# A nanobody against an acidic loop of a PEBP family protein

The site on this PEBP family protein posed a mixed chemical problem: its loops placed aspartates, which need polar partners, beside tryptophan and proline rings, while its glycines offered little but backbone.

Target sequence: MSLDRPEHPDPYSLLPQVPSLQVTSESFSDGDALPDAQVFDDWGMTGGNTSPQLSWSGAPEGTTSYIVTCFDPDAPTPSGWWHWLLVGLPADTTSLPAGAGSGTDLPEGAFQVRNDFGNKRYDGAAPPAGDGPHRYMFAVQAIGGEPLGLDDSASAAATMGTAVGQILARGVITATFEVPAS

Starting nanobody: EVQLVESGGGVVQPGGSLRLSCAASGFTVSEIKMYWYRQAAGIERELIASINARGRTEYVDSVKGRFTISRDNSENTMYLQMNSLRAEDTGLYYCTAREYDPSSRWPFDITEYWGQGTLVTVSS

Modelled complex:
Amino acid sequence: MSLDRPEHPDPYSLLPQVPSLQVTSESFSDGDALPDAQVFDDWGMTGGNTSPQLSWSGAPEGTTSYIVTCFDPDAPTPSGWWHWLLVGLPADTTSLPAGAGSGTDLPEGAFQVRNDFGNKRYDGAAPPAGDGPHRYMFAVQAIGGEPLGLDDSASAAATMGTAVGQILARGVITATFEVPAS
Amino acid sequence: EVQLVESGGGVVQPGGSLRLSCAASGFTVSEIKMYWYRQAAGIERELIASINARGRTEYVDSVKGRFTISRDNSENTMYLQMNSLRAEDTGLYYCTAREYDPSSRWPFDITEYWGQGTLVTVSS
């Protein structure tokens, strides 16, 4: 069965525009193929299932926390596929080591929301065979104002919807991954 | 045929230790991701630990620092070392593995294999 469909627009272009953060990674450069370390380690995938190293700068005055996410807009669902949602990083955070998405050793107050695999962690790429390359968009979003009032029981959509009016800046670094048709 | 057989359960006092074994046949323990689950009476099964093909381990917060998952390829066996046991660790412990079906579609058809479980009782 073919999953052919139009290319999804940049999901962040559909949101209110905010100033940019600069985001880099030791794991990959923007636009690169996603490293095998960041590929899922189940469902027939044998990747490392390890979140990438991320560094960022340029957060505005008034930043009180960060949200870090990984989103695949190219998944064959009406609402993409959330791979990672890490909420409540302290305002002085400027980087995450590779593997921060495992859910241990997070700073006080930080937590992970259930991704679309059903887990409160990073889960790596597992696109359908023959579906072409999918974008894995890693976003760092500076949050201002009052605490969001979220905990780890929120859905991905509720998390991002609660945050949307308090996002002061966003940076995105994207990698692609494809499983060839067998 | 894939089979998983747990062993090593028993009765232990709080603060004690046990080592559970999960003997596998029909596949090599280092080639696929494997999991430990536990189930206390009246509660749904809880994922507690995993080890992937690359040897990366993950644990739920309630067992981190106390439990260690490992494997021995020569015996084709996965282990769960449980230290500093508490009453809330009482339950039936299962190992499991998941295989990708080659005829699959997205989300992938996955065959889950489960052992019969081994009982751990932590009581004074």
């Amino acid at each position: 069965m073919s999953l052919d469909r139009p290319e999804h627009p940049d999901p962040y272009s559909l949101l209110p525009q905010v100033p940019s953060l600069q985001v880099t990674s030791e794991s990959f450069s923007d636009g690169d193929a996603l490293p095998d370390a960041q590929v899922f380690d189940d469902w027939g995938m044998t990747g490392g299932n390890t979140s990438p190293q991320l560094s960022w700068s340029g957060a505005p005055e008034g930043t009180t926390s960060y949200i870090v996410t990984c989103f695949d807009p190219d998944a064959p669902t009406p609402s993409g596929w959330w791979h990672w949602l890490l909420v409540g990083l302290p305002a002085d955070t400027t980087s995450l080591p590779a593997g921060a998405g495992s859910g241990t050793d997070l700073p006080e107050g930080a937590f992970q929301v259930r991704n679309d695999f059903g887990n409160k962690r990073y889960d790596g790429a597992a696109p359908p065979a023959g579906d072409g390359p999918h974008r894995y968009m890693f976003a760092v979003q500076a949050i201002g104002g009052e605490p969001l009032g979220l905990d780890d029981s929120a859905s991905a959509a509720a998390t991002m919807g609660t945050a949307v009016g308090q996002i002061l800046a966003r940076g995105v670094i994207t990698a692609t991954f494809e499983v060839p048709a067998s | 045929e894939v089979q998983l057989v747990e062993s090593g359960g028993g009765v232990v006092q709080p603060g004690g230790s046990l080592r559970l074994s999960c003997a596998a046949s029909g596949f090599t323990v280092s080639e696929i991701k494997m999991y430990w689950y536990r189930q206390a009476a009246g509660i749904e099964r809880e994922l507690i630990a995993s080890i992937n093909a690359r040897g990366r381990t993950e644990y739920v917060d309630s067992v981190k620092g106390r439990f260690t998952i490992s494997r021995d390829n020569s015996e084709n066996t996965m282990y769960l070392q449980m230290n500093s046991l508490r009453a809330e660790d009482t339950g039936l412990y299962y190992c499991t593995a998941r295989e990708y079906d080659p005829s699959s579609r997205w989300p992938f058809d996955i065959t889950e294999y489960w052992g019969q479980g081994t009982l751990v009782t932590v009581s004074s």

All structures and outcomes here were computed, and none was tested by experiment. Numbering is sequential along each chain and follows no antibody scheme. Each mutant was built from, and compared with, the reference, meaning the best design up to that point.

## CDR3 beside the target's W43

With Y100R, predicted binding was much stronger. The tyrosine had rested against the target's W43 and G44; arginine kept the W43 contact and hydrogen-bonded to the target backbone at A126 and P127. Those bonds may have helped, or a flexible chain may simply have fitted better than a ring. This mutant became the reference.

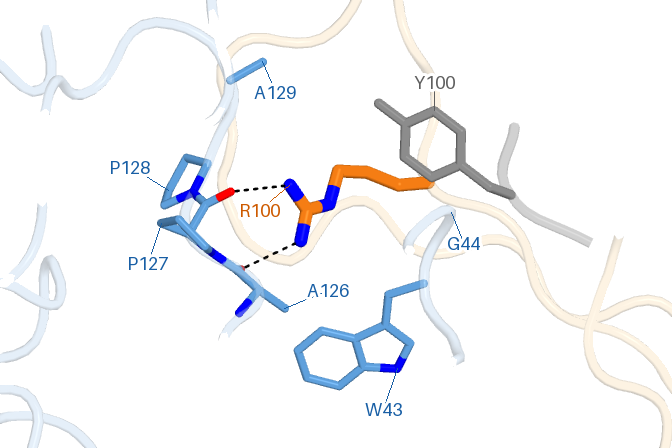
Y100R, with the old side chain gray, the new one orange, and target residues including W43, A126 and P127 blue. Here and below, any dashes link polar atoms that lie close in one sampled model; some don't hold up in repeat predictions, and the text doesn't count them.

E99R improved the modelled interface and was carried forward. The glutamate had lacked a stable partner, and arginine only grazed the target's W43 and G44. However, its neighbours R98 and R100 gained main-chain hydrogen bonds to target G44 and W43, respectively. The benefit may have come from loop positioning, or from reversing a negative charge near an acidic surface.

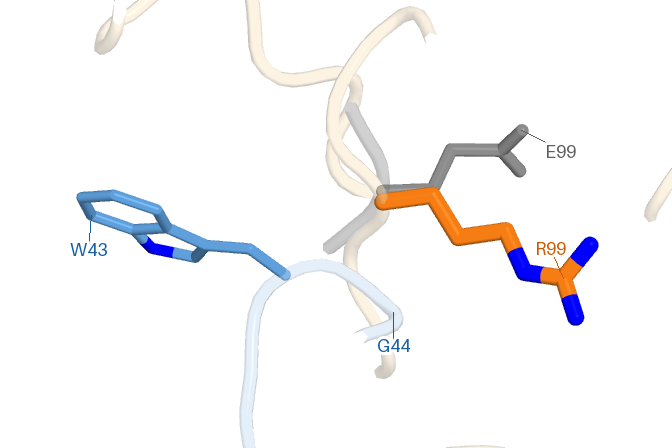
E99R beside target W43 and G44.

## CDR2 and the target's glycine-rich loop

The R54S mutant was far less likely to bind, by the model. Arginine had lain along the target's D36, G47 and G48 and hydrogen-bonded to the T46 backbone. Serine, presumably too short, held none of these, and the binder's A53 also lost contact with T46.

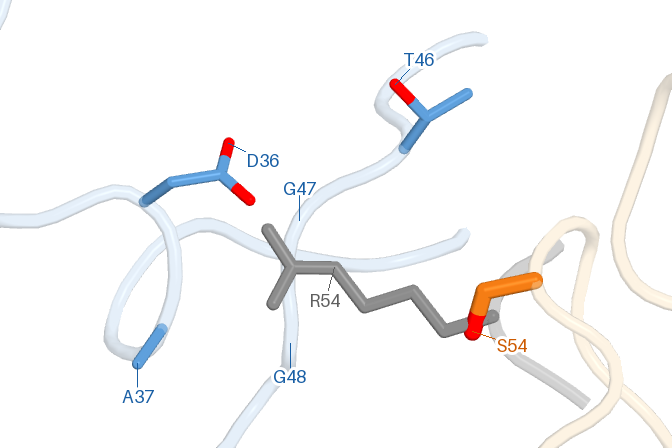
R54S with target D36, T46, G47 and G48.

## The tip and base of CDR3

Predicted affinity fell with P107V. Valine preserved the proline's contact with target P76 and added P128, though the binder's R98 lost its packing against target D42. Proline's restraint on the loop may have been worth more than the extra contact.

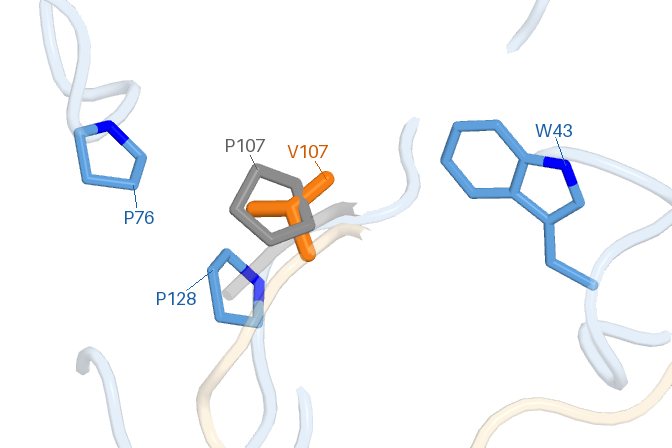
P107V among target W43, P76 and P128.

R100M+R105Y+F108G made the modelled interface deteriorate sharply. Methionine stayed against target W43 without the arginine's hydrogen bonds, and Y105 exchanged a salt bridge to target D131 for contacts with L3, P76 and P128. Glycine removed the ring that had met the target's W43 and W81. That loss was a plausible cause, but the mutations were not separated here.

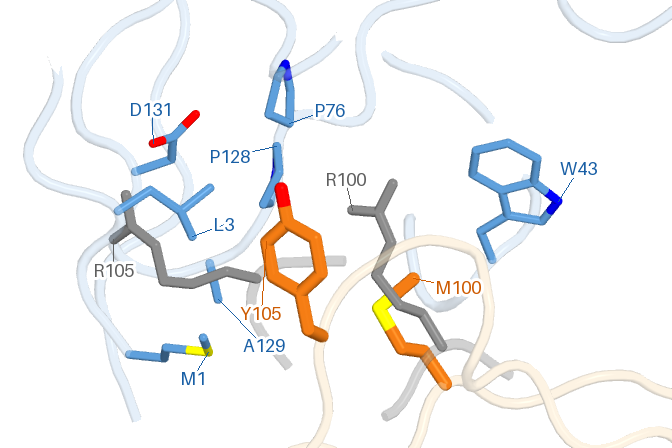
R105Y and R100M with target L3, W43, P76, P128 and D131.

R98I was predicted to bind more weakly. Arginine had formed a salt bridge with target D42 and leaned against W43, whereas isoleucine scarcely reached either. The binder's R100 also lost its hydrogen bonds. A short, branched hydrocarbon was probably a poor neighbour for the carboxylate.

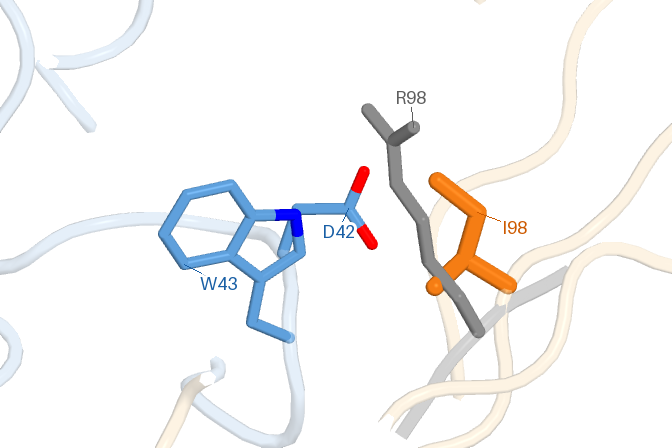
R98I beside target D42 and W43.

## CDR1 and the flanking loops

I32L raised predicted affinity and joined the reference. Isoleucine had made no lasting contact, leucine only brushed target G44, and the binder's R98 lost its main-chain bond to that glycine. The contacts did not explain the gain.

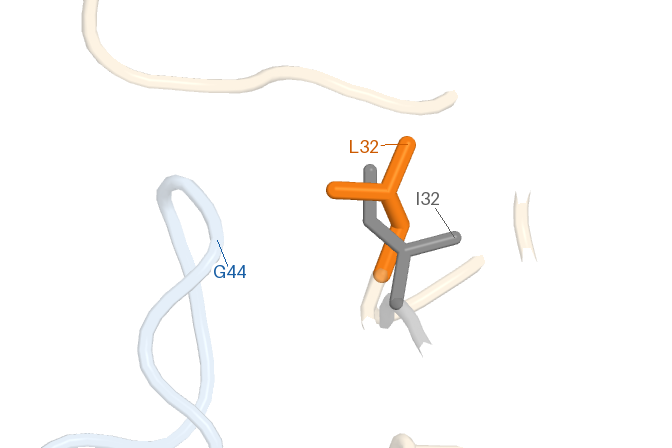
I32L near target G44.

For R54Y+P107S+F108R, predicted binding was much weaker. Y54 hydrogen-bonded to target D36 and S107 to the target's A126 backbone, but R108 retained only W43 of the tryptophan pair, and the binder's R56 lost its salt bridge to target D41. Placing a charge in an aromatic patch or loosening the loop could have outweighed the new bonds, though no single mutation could be blamed.

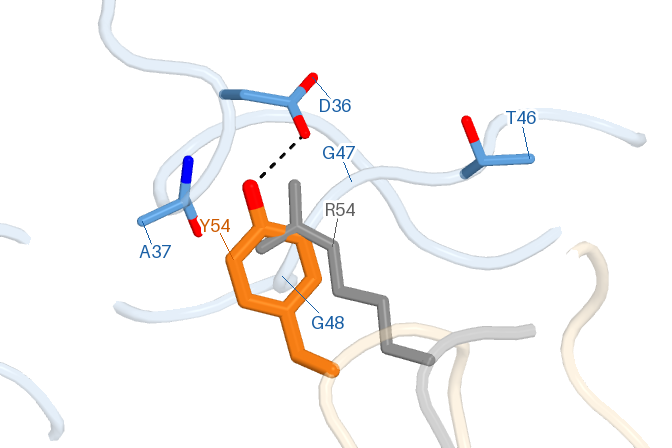
R54Y with target D36, A37, G47 and G48.

L32W left the nanobody far less likely to bind, by the model. The mutant could not be placed reliably on the target, so there were no new contacts to interpret. Perhaps the indole was too bulky for the space that leucine had occupied near target G44.

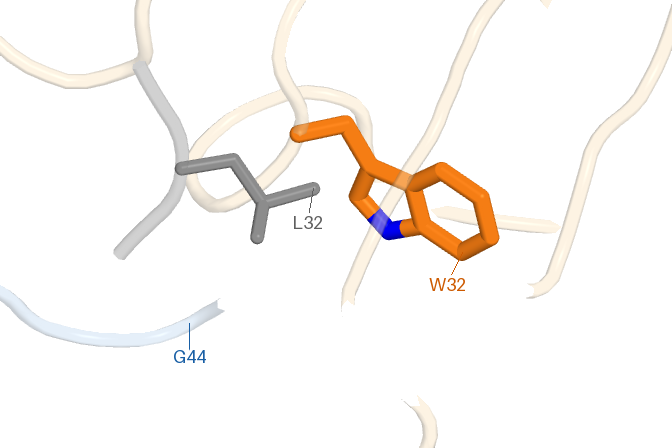
L32W near target G44.

## The far side of CDR3

The modelled interface deteriorated greatly with I110N. Both side chains touched target W43, but an amide is costlier to shield from water and probably made a poorer partner for the indole. The main-chain bond between the binder's R100 and that tryptophan also disappeared.

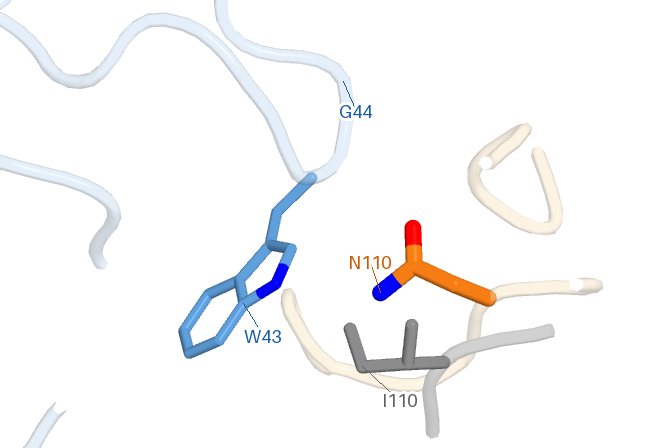
I110N beside target W43 and G44.

R105G left predicted affinity essentially unchanged and was not kept. Arginine had touched target L3, formed salt bridges with D4 and D131, and bonded to the G130 backbone; glycine merely skimmed target M1. Those interactions apparently brought little net benefit, as is common for charged pairs that compete with water.

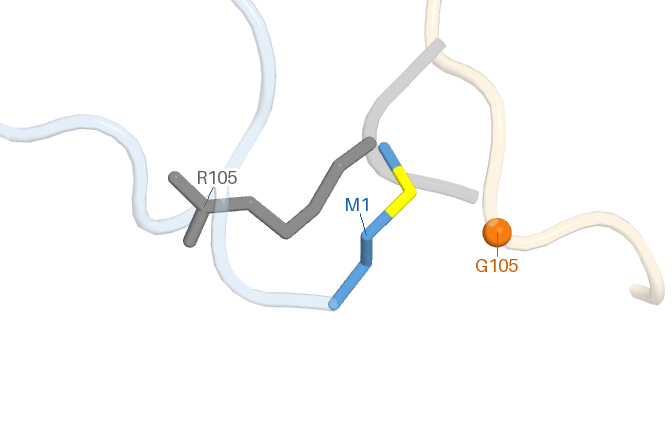
R105G near target M1, with the old binder superimposed on the new pose.

## The aspartate pair and the aromatic patch

Predicted affinity fell steeply with N52R+R98H+F108I. R52 replaced a hydrogen bond to target D41 with a salt bridge, while H98 made the opposite exchange at D42 and lost contact with W43. I108 still met both target tryptophans. Losing R98 was a reasonable suspect, given R98I, but its share remained unresolved.

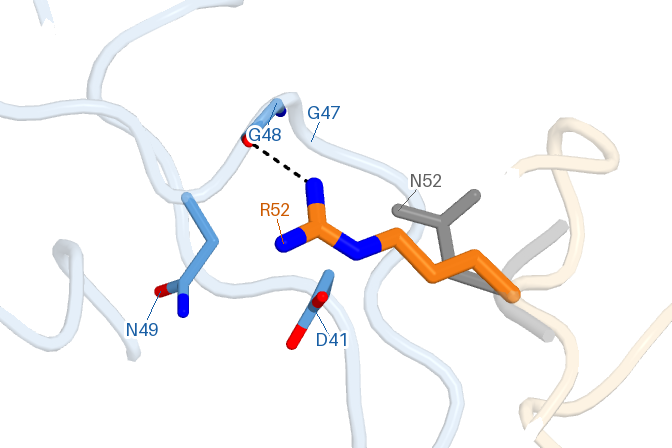
N52R with target D41, G48 and N49.

R56T+W106N+F108Y was predicted to bind more tightly and became the reference. T56 gave up the arginine's bonds to target D41, G48 and T50, and N106 gave up contacts with target M1 and L3. Y108 held the target's W43 and W81 and also reached P76. Fuller coverage of that patch may have helped, although the gain belonged to the combination.

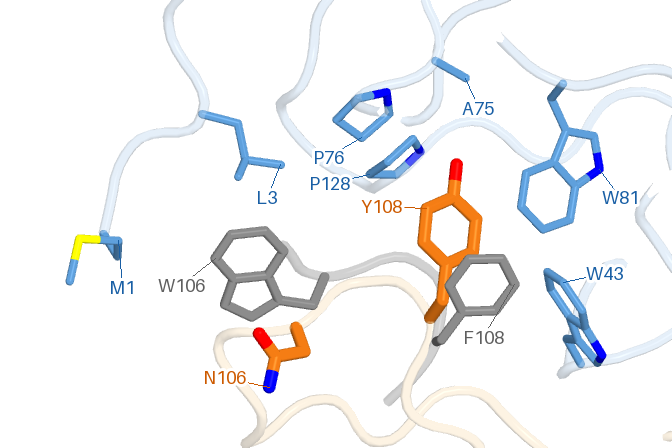
F108Y and W106N with target M1, L3, W43, P76 and W81.

## Around the target's T46 and W43

E31V made no appreciable difference to predicted binding, so the glutamate stayed. Either residue rested against target T46, suggesting that this contact did not depend on charge.

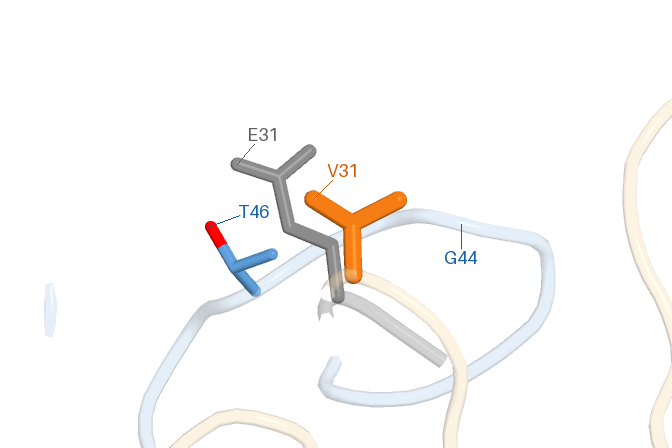
E31V beside target G44 and T46.

With R100M alone, the modelled interface was about as good as before, and the reference stood. Methionine lost the hydrogen bonds to target A126 and P127 but kept both the side-chain contact and the main-chain bond with W43. The earlier gain from Y100R therefore probably owed more to a long, flexible chain than to its charged tip.

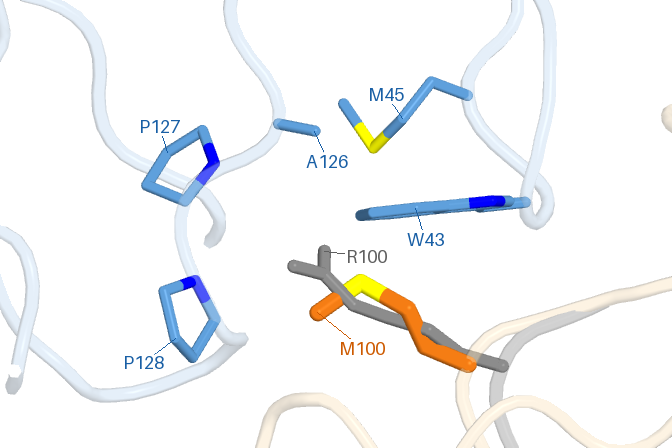
R100M with target W43, A126 and P127.

## What the site asked of a binder

The best design of the series carried I32L+R56T+E99R+Y100R+W106N+F108Y. Its interface was modelled with confidence, and its predicted binding was far stronger than that of the starting nanobody.

Final nanobody: EVQLVESGGGVVQPGGSLRLSCAASGFTVSELKMYWYRQAAGIERELIASINARGTTEYVDSVKGRFTISRDNSENTMYLQMNSLRAEDTGLYYCTARRRDPSSRNPYDITEYWGQGTLVTVSS

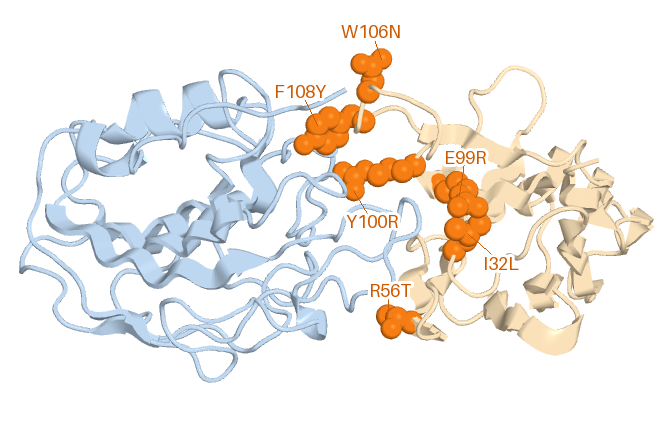
The final complex, with the target pale blue, the binder pale orange and side chains that differ from the start as orange spheres.

The predictions favored polar partners along the acidic loop: arginine at binder position 98 for target D42, and arginine at 54 for the stretch from T46 to G48. The binder's K33, Y35 and N52 also engaged the target's D41 or D42, and binder E58 paired with target R121, though none of these was mutated alone.

Around the target's W43, the predictions favored nonpolar cover from CDR3: a long, flexible side chain at 100, isoleucine at 110 and probably an aromatic ring at 108, with proline at 107. Arginine was preferred at 99 and leucine at 32 despite little direct contact, while charge at 31 and 105 appeared dispensable. The changes to avoid, by the model, were shortening R54 or R98, putting a polar amide at 110 and placing a bulky ring at 32.